# Side-chain chemistry of a minibinder against Microbacteriaceae MutT

A binder at this site on MutT, an 8-oxo-dGTP pyrophosphatase of the NUDIX family, had to accommodate acidic, basic and aromatic side chains, many of them on loops. Burying charged groups costs hydration, which new interactions must repay.

Target sequence: MTAVVQVDDRFLVARQRDSGLWSLVGGSIEPGEEPEAALLREVREELGVPVAVRGIVGAYGGAALETSYPNGDRVGYVTIAYRCEPASTDFALEPSELIETRWVTQADIAGLDRHRWIDDVLEDAVRTAP

Starting binder, 84 residues: GAEELRALAERMVEIKEYLIEQYGEREINPFVLKMKLRPLIRAFYRNLKLVSEEDREALEDYLVENGVVNSPAAERRVAERARQ

Predicted starting complex, target first:
Amino acid sequence: MTAVVQVDDRFLVARQRDSGLWSLVGGSIEPGEEPEAALLREVREELGVPVAVRGIVGAYGGAALETSYPNGDRVGYVTIAYRCEPASTDFALEPSELIETRWVTQADIAGLDRHRWIDDVLEDAVRTAP
Amino acid sequence: GAEELRALAERMVEIKEYLIEQYGEREINPFVLKMKLRPLIRAFYRNLKLVSEEDREALEDYLVENGVVNSPAAERRVAERARQ
Repeated sequence: MTAVVQVDDRFLVARQRDSGLWSLVGGSIEPGEEPEAALLREVREELGVPVAVRGIVGAYGGAALETSYPNGDRVGYVTIAYRCEPASTDFALEPSELIETRWVTQADIAGLDRHRWIDDVLEDAVRTAP
Repeated sequence: GAEELRALAERMVEIKEYLIEQYGEREINPFVLKMKLRPLIRAFYRNLKLVSEEDREALEDYLVENGVVNSPAAERRVAERARQ
């Protein structure tokens, strides 16, 4: 699940502890968990604030999210991106997950050292903006 | 304790080296990274408060030097030592 956290024309990006690269907030669904519930849980865990889900930006997968494991299995990852409005911008970042956050316009993305799959998500978020 | 946390840090470096060997450093799938390394990063940071500040900094610097985690404070310490 992926959160497109937006205020006005700006999107929240977060620098990931594990990769050092900028990305969107999100995480995996747990067994028995609905997609939207998983999203809300992950955002609360990582940012320390609730968000309101405003819609679906898109679903993403394919070769960019595919990997091969040493045992020969090939796995394709899929994420659903939700447009989110934060209840507060006074975040309490989860230190094991996030280093820092930044509010950026879609145009600013090109200057970030980032996980490139987010480019399509943010492009779609701008195109589908209310 | 500090010794147990050091062993965890060493294990995390081993896993990161394995992933780099399999995929290349900049080409590791971010979801694989989250699956393989994030649980250990969580355990590391959760237990970091149980050791002295000196040990905390040394262990974090070790992980940063080996590319396991990213920390601006640790990166500055490591860079400063390299200039001396």

All structures were predicted, and the effect of each substitution was judged by computation rather than measured. Each design was made from the best so far, called the parent, and compared with it.

## Helix 2 and the loop around position 70

Design 1, combining Phe31 to His with Asn70 to Tyr, was a stronger binder as modelled. Tyr70 kept two backbone-mediated hydrogen bonds to target Arg17, gave up another, and extended its contact from target Gly20 to Asp18 and Ser19. His31, on helix 2, stayed against target Tyr77 but lost Leu65 and Trp117. Broader coverage of the target loop may have outweighed that loss, although neither substitution was tested alone. Both were carried forward.

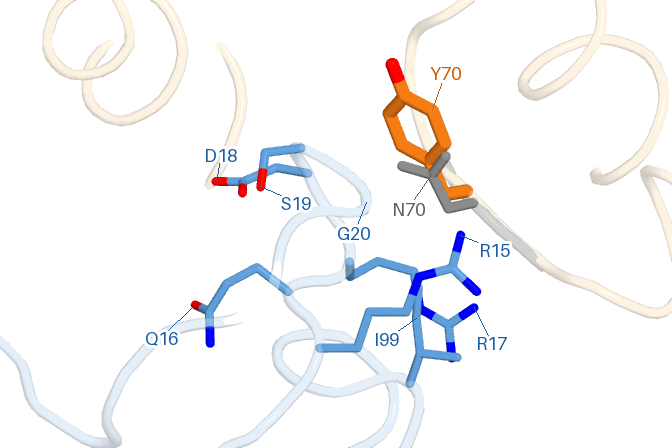
Asn70 to Tyr beside target Arg17, Asp18, Ser19 and Gly20, with the old side chain gray, the new one orange and target residues blue. Each close-up shows one of several predicted models, with close polar atoms joined by dashes; the text follows the consensus of the predictions, so the two can differ.

In design 2, Tyr45 to Phe with Tyr70 to Leu likely diminished binding greatly. In the parent, Tyr45 of helix 2 lay against target Arg17, Pro95 and Ser96, so both tyrosines adjoined Arg17. The variant lacked both hydroxyls and one aromatic ring, and could not be placed reliably on the target.

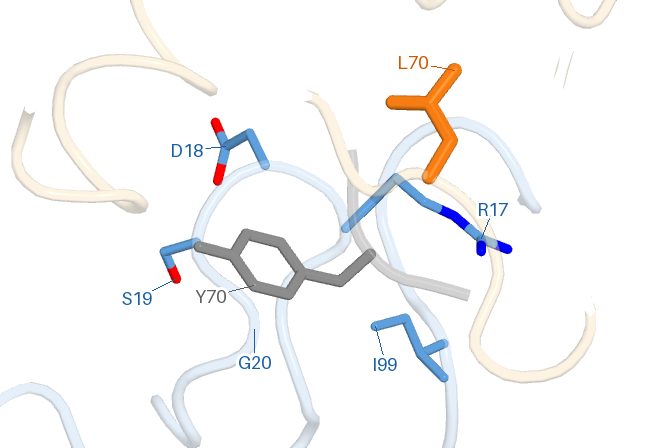
Tyr70 to Leu, overlaid on the parent's pose, with target Arg17 to Gly20.

With Tyr45 to Phe and Pro72 to Arg in design 3, predicted binding fell. Pro72, in helix 4, had rested on target Ile99, a nonpolar contact that a flexible, charged arginine might reproduce poorly. No dependable pose emerged, and the cost of losing the Tyr45 hydroxyl could not be separated out.

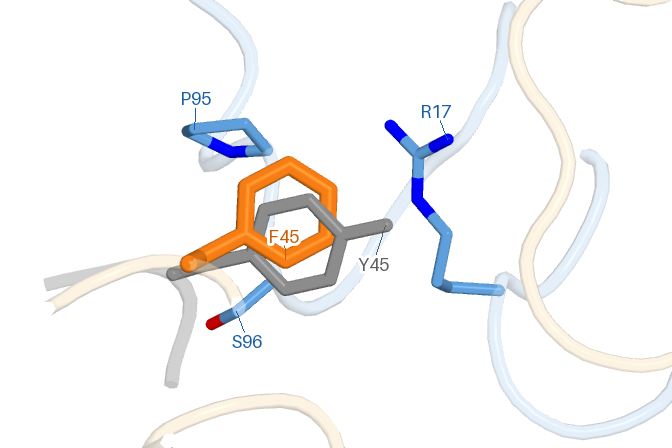
Tyr45 to Phe with target Arg17, Pro95 and Ser96.

Design 4 examined Tyr45 to Ala alone, and computed binding was sharply diminished. A methyl group could hardly span target Arg17, Pro95 and Ser96 as the ring had, and the binding geometry became uncertain. This single substitution suggested that Tyr45 was an anchor.

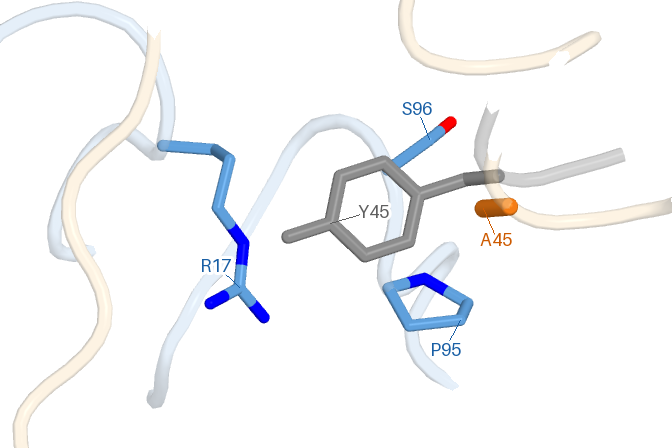
Tyr45 to Ala with target Arg17, Pro95 and Ser96.

## The interface margin and the face of helix 2

Predicted affinity following Glu60 to Leu and Val68 to Leu, in design 5, turned out lower. Glu60 in helix 3 had only grazed target Arg17, as loop residue Val68 had target Asp18. Removing a negative charge near the arginine may have mattered, but such marginal contacts did not explain why the pose was unresolved.

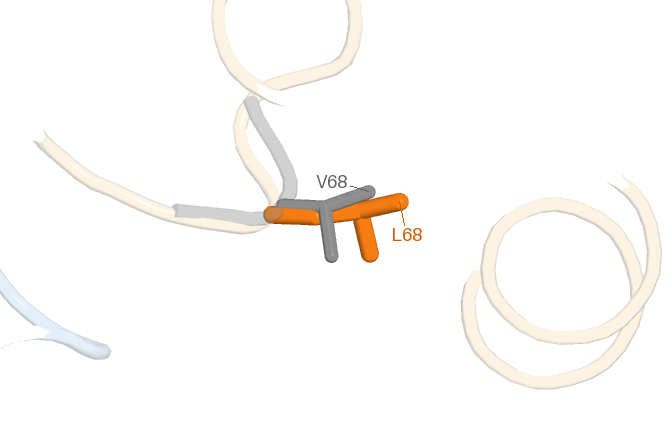
Val68 to Leu, with no target residue near enough to be drawn.

Design 6 changed Lys34 to Tyr, and modelled binding deteriorated severely. Lys34, on helix 2, had made only glancing contact with target Asp18. No reliable complex was obtained, but a bulky neutral ring plausibly suited these acidic surroundings less well than a flexible cation.

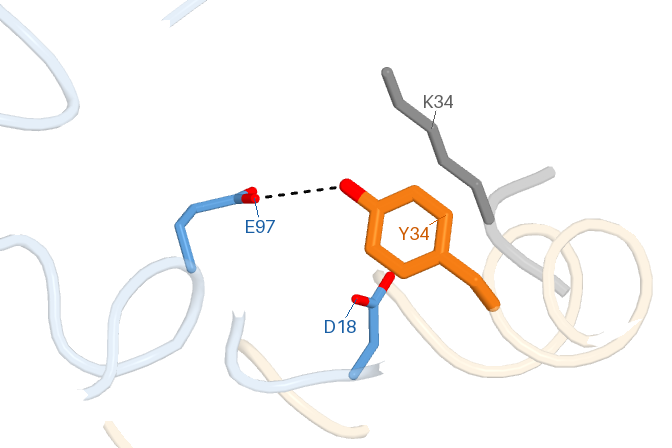
Lys34 to Tyr with target Asp18 and Glu97.

Design 7, carrying Lys34 to Ala and Ile41 to Lys, was seemingly a weaker binder in the model, with no settled pose. Ile41 of helix 2 had sat against target Asp18 and Ser96. Moving the positive charge from position 34 to 41 apparently did not make up for losing the lysine and the branched hydrocarbon at their original sites.

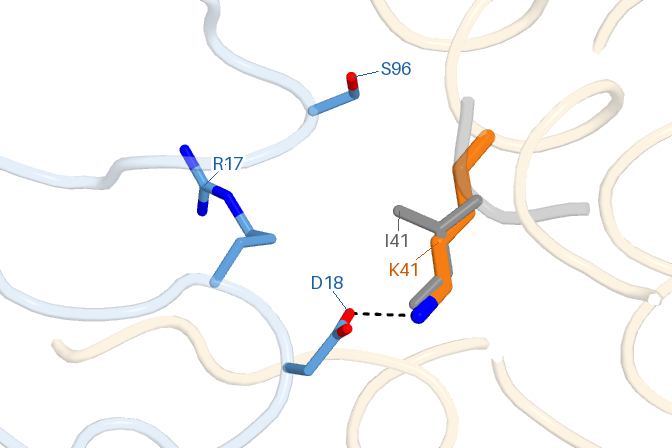
Ile41 to Lys with target Arg17, Asp18 and Ser96.

## Contacts around target Arg17 and Ser96

According to the model, Arg26 to Ile with Tyr45 to Arg, in design 8, likely weakened binding a great deal. Loop residue Arg26 had merely brushed target Ser68. The other substitution replaced the ring beside target Arg17 with a like charge, a possible source of repulsion, although the placement was too uncertain to confirm this.

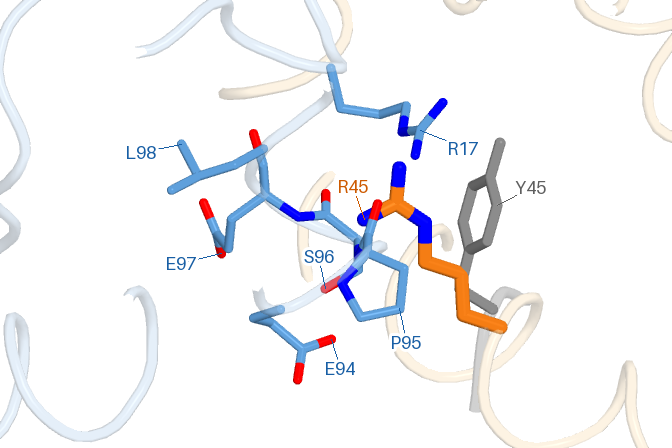
Tyr45 to Arg, overlaid on the parent's pose, with target Arg17, Pro95, Ser96 and Glu97.

With Tyr45 to Ser and Tyr70 to Asn in design 9, expected binding fell steeply. Serine offered a hydroxyl without the ring that had reached target Arg17, Pro95 and Ser96. Asparagine restored the starting residue, which had covered less of the target loop. No credible pose remained.

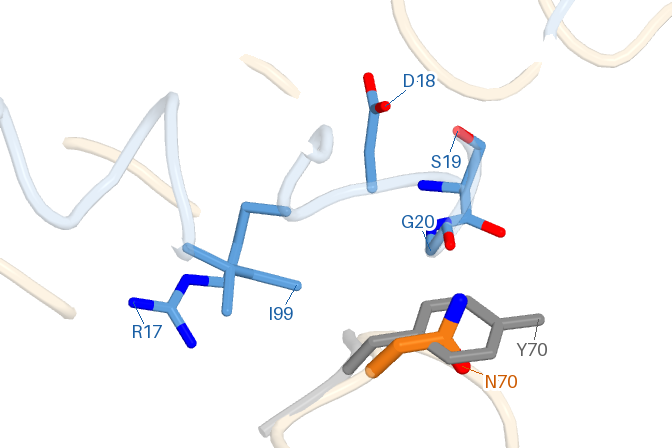
Tyr70 to Asn, overlaid on the parent's pose, with target Arg17 to Gly20.

Design 10 paired Arg42 to His with Tyr45 to Gln, and predicted binding was much diminished. Arg42 of helix 2 had contacted target Ser96 and formed a salt bridge with Glu97. The shorter, mostly neutral histidine was unlikely to preserve that bridge, and glutamine lacked tyrosine's broad face. The variant's orientation was undetermined.

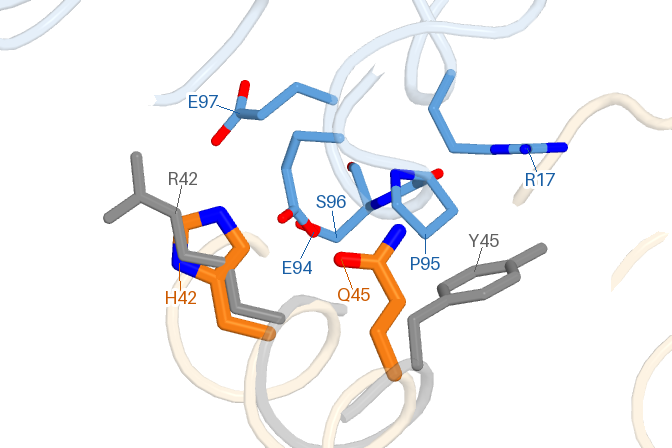
Arg42 to His and Tyr45 to Gln, overlaid on the parent's pose, with target Arg17, Pro95, Ser96 and Glu97.

Computed affinity after Lys34 to Met and Val69 to Thr, in design 11, was lower. Methionine kept a long chain near target Asp18 but no charge, while threonine made polar the loop residue that had leaned on target Arg17. Without a trustworthy pose, either could have been responsible.

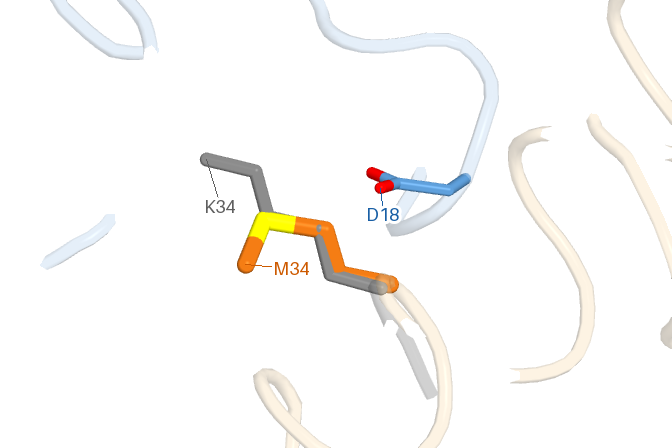
Lys34 to Met with target Asp18.

For design 12, Ile41 to Lys with Arg42 to Ser, modelled binding deteriorated markedly. Both original residues had touched target Ser96, and serine could not replace the salt bridge to Glu97. The adjacent new lysine apparently did not compensate, and no firm arrangement was found.

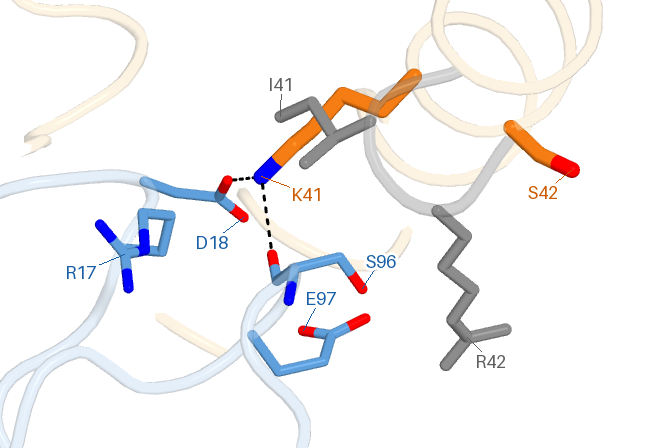
Ile41 to Lys and Arg42 to Ser with target Arg17, Asp18, Ser96 and Glu97.

## The target's acidic patch and the start of helix 4

Design 13, with Lys34 to Met and Pro72 to Arg, appeared in the model to be a weaker binder. It removed the charge near target Asp18 and the compact ring on target Ile99. Both substitutions had also occurred in earlier weakened designs, but never alone, and the uncertain pose did not distinguish them.

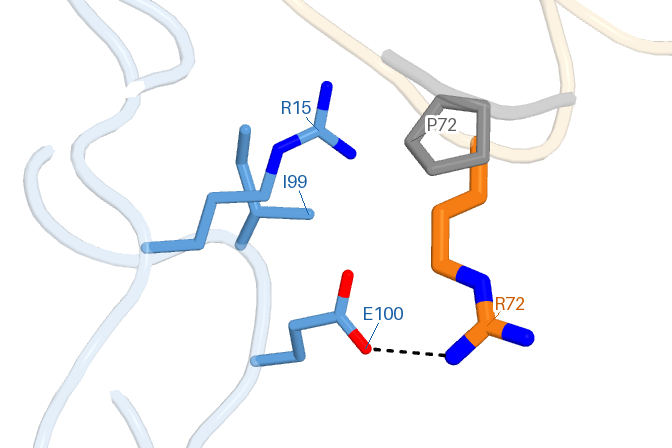
Pro72 to Arg with target Arg15, Ile99 and Glu100.

The prediction for design 14 was that Arg38 to Gly greatly enhanced binding. Arg38, on helix 2, had lain against target Glu97 and formed a salt bridge with it, whereas glycine made no persistent target contact. Losing a bridge did not itself explain the gain; the long side chain may have obstructed a better fit for its neighbours. Gly38 was carried forward.

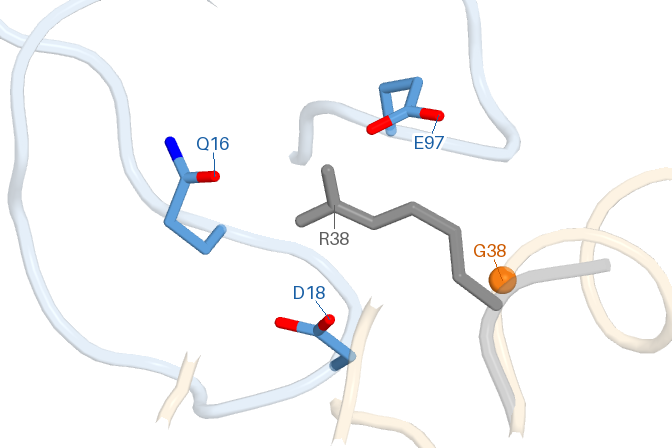
Arg38 to Gly with target Gln16, Asp18 and Glu97.

With Lys36 to Arg and Ser71 to Phe in design 15, predicted binding rose. Position 36 on helix 2 had no lasting target contact before or after, and loop position 71 still only skimmed target Arg17, so the effect seemed indirect. Tyr45 gained a hydrogen bond to target Arg17, while Lys34 gained a salt bridge to target Glu42 and a hydrogen bond to the Gly26 backbone.

In this design Lys34 also paired with target Glu46 and Glu97, the partners of Arg38 in the starting binder, suggesting that the two cations had competed for one site. Both new substitutions were retained.

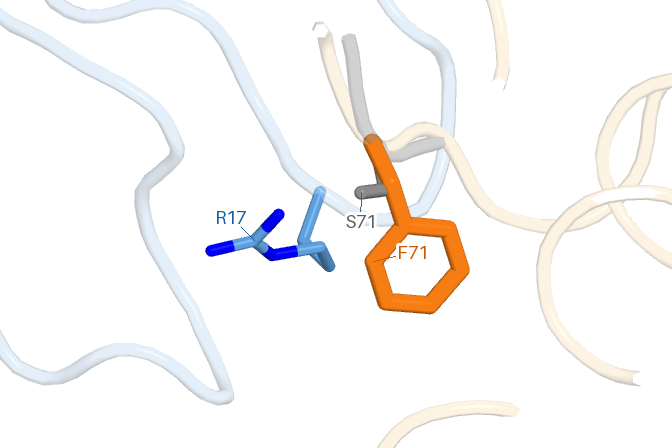
Ser71 to Phe with target Arg17.

Design 16 introduced Lys34 to Arg and Pro72 to Glu, and computed binding was strongly diminished. Arg34 preserved the bonds to target Gly26, Glu42, Glu46 and Glu97, but lost its backbone hydrogen bond to Asp18. Glu72 gave up the contact with target Ile99 and placed a negative charge near target Glu100, a plausible penalty that was not isolated. Tyr45 also stopped stacking against target Arg17. New contacts from binder Arg26 to target Asp113 and binder Leu33 to target Asp18 did not offset these changes.

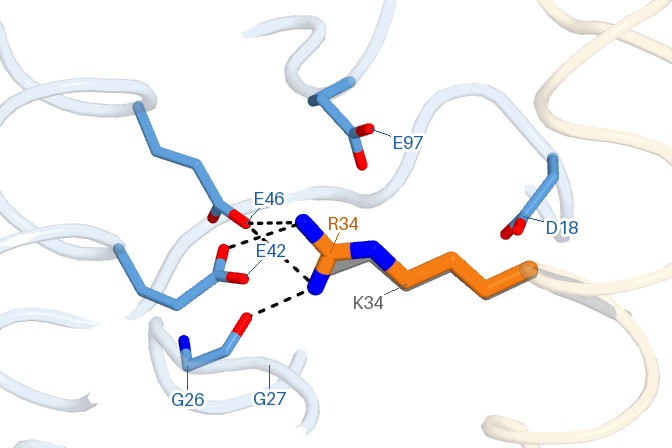
Lys34 to Arg with target Asp18, Gly26, Glu42, Glu46 and Glu97.

Predicted affinity following Phe71 to Val and Glu75 to Gln, in design 17, came out lower. Valine remained marginal to target Arg17, while neutralising Glu75 in helix 4 removed a salt bridge to target Arg15. The Lys34 bridge to target Glu42 and the Tyr45 hydrogen bond to target Arg17 also disappeared. His31 shifted from target Tyr77 to Trp117, and binder Gln22 and Leu33 picked up target Ser68 and Asp18, respectively. The lost polar bonds probably outweighed these additions.

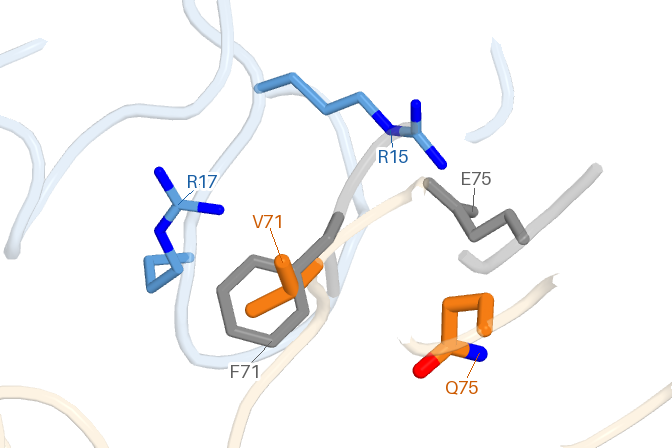
Phe71 to Val and Glu75 to Gln with target Arg15 and Arg17.

## What the target favored

Design 15 was the best overall, with a confidently modelled interface and predicted binding far above that of the starting binder. It contained His31, Arg36, Gly38, Tyr70 and Phe71.

Final sequence: GAEELRALAERMVEIKEYLIEQYGEREINPHVLKMRLGPLIRAFYRNLKLVSEEDREALEDYLVENGVVYFPAAERRVAERARQ

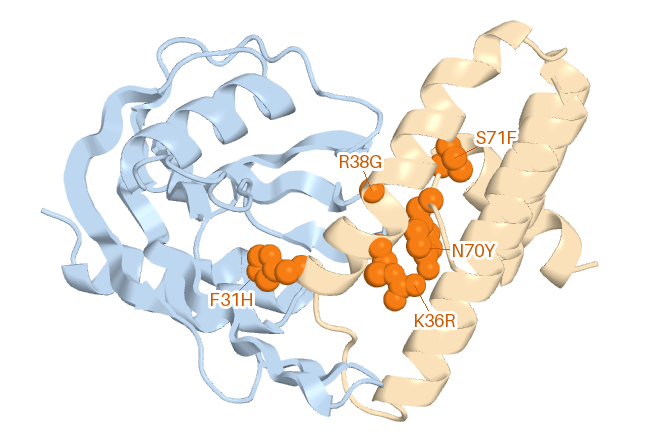
The final complex, with the target pale blue, the binder pale orange and side chains that differ from the start as orange spheres.

The predictions favored tyrosines at binder positions 45 and 70 around target Arg17, one extending to Pro95 and Ser96 and the other along Asp18 to Gly20. They favored Lys34 among target Glu42, Glu46 and Glu97, with glycine rather than arginine at 38. Arg42 and Glu75 supplied complementary charges for target Glu97 and Arg15. Compact nonpolar residues completed the fit: Ile41 at target Asp18 and Ser96, Val69 at Arg17, and Pro72 at Ile99.

The changes to avoid, on these predictions, were removing the ring at 45, removing the charge at 34, 42 or 75, and putting a charge at 41 or 72. That evidence was firmest for positions 34, 38 and 45, where substitutions were tested singly.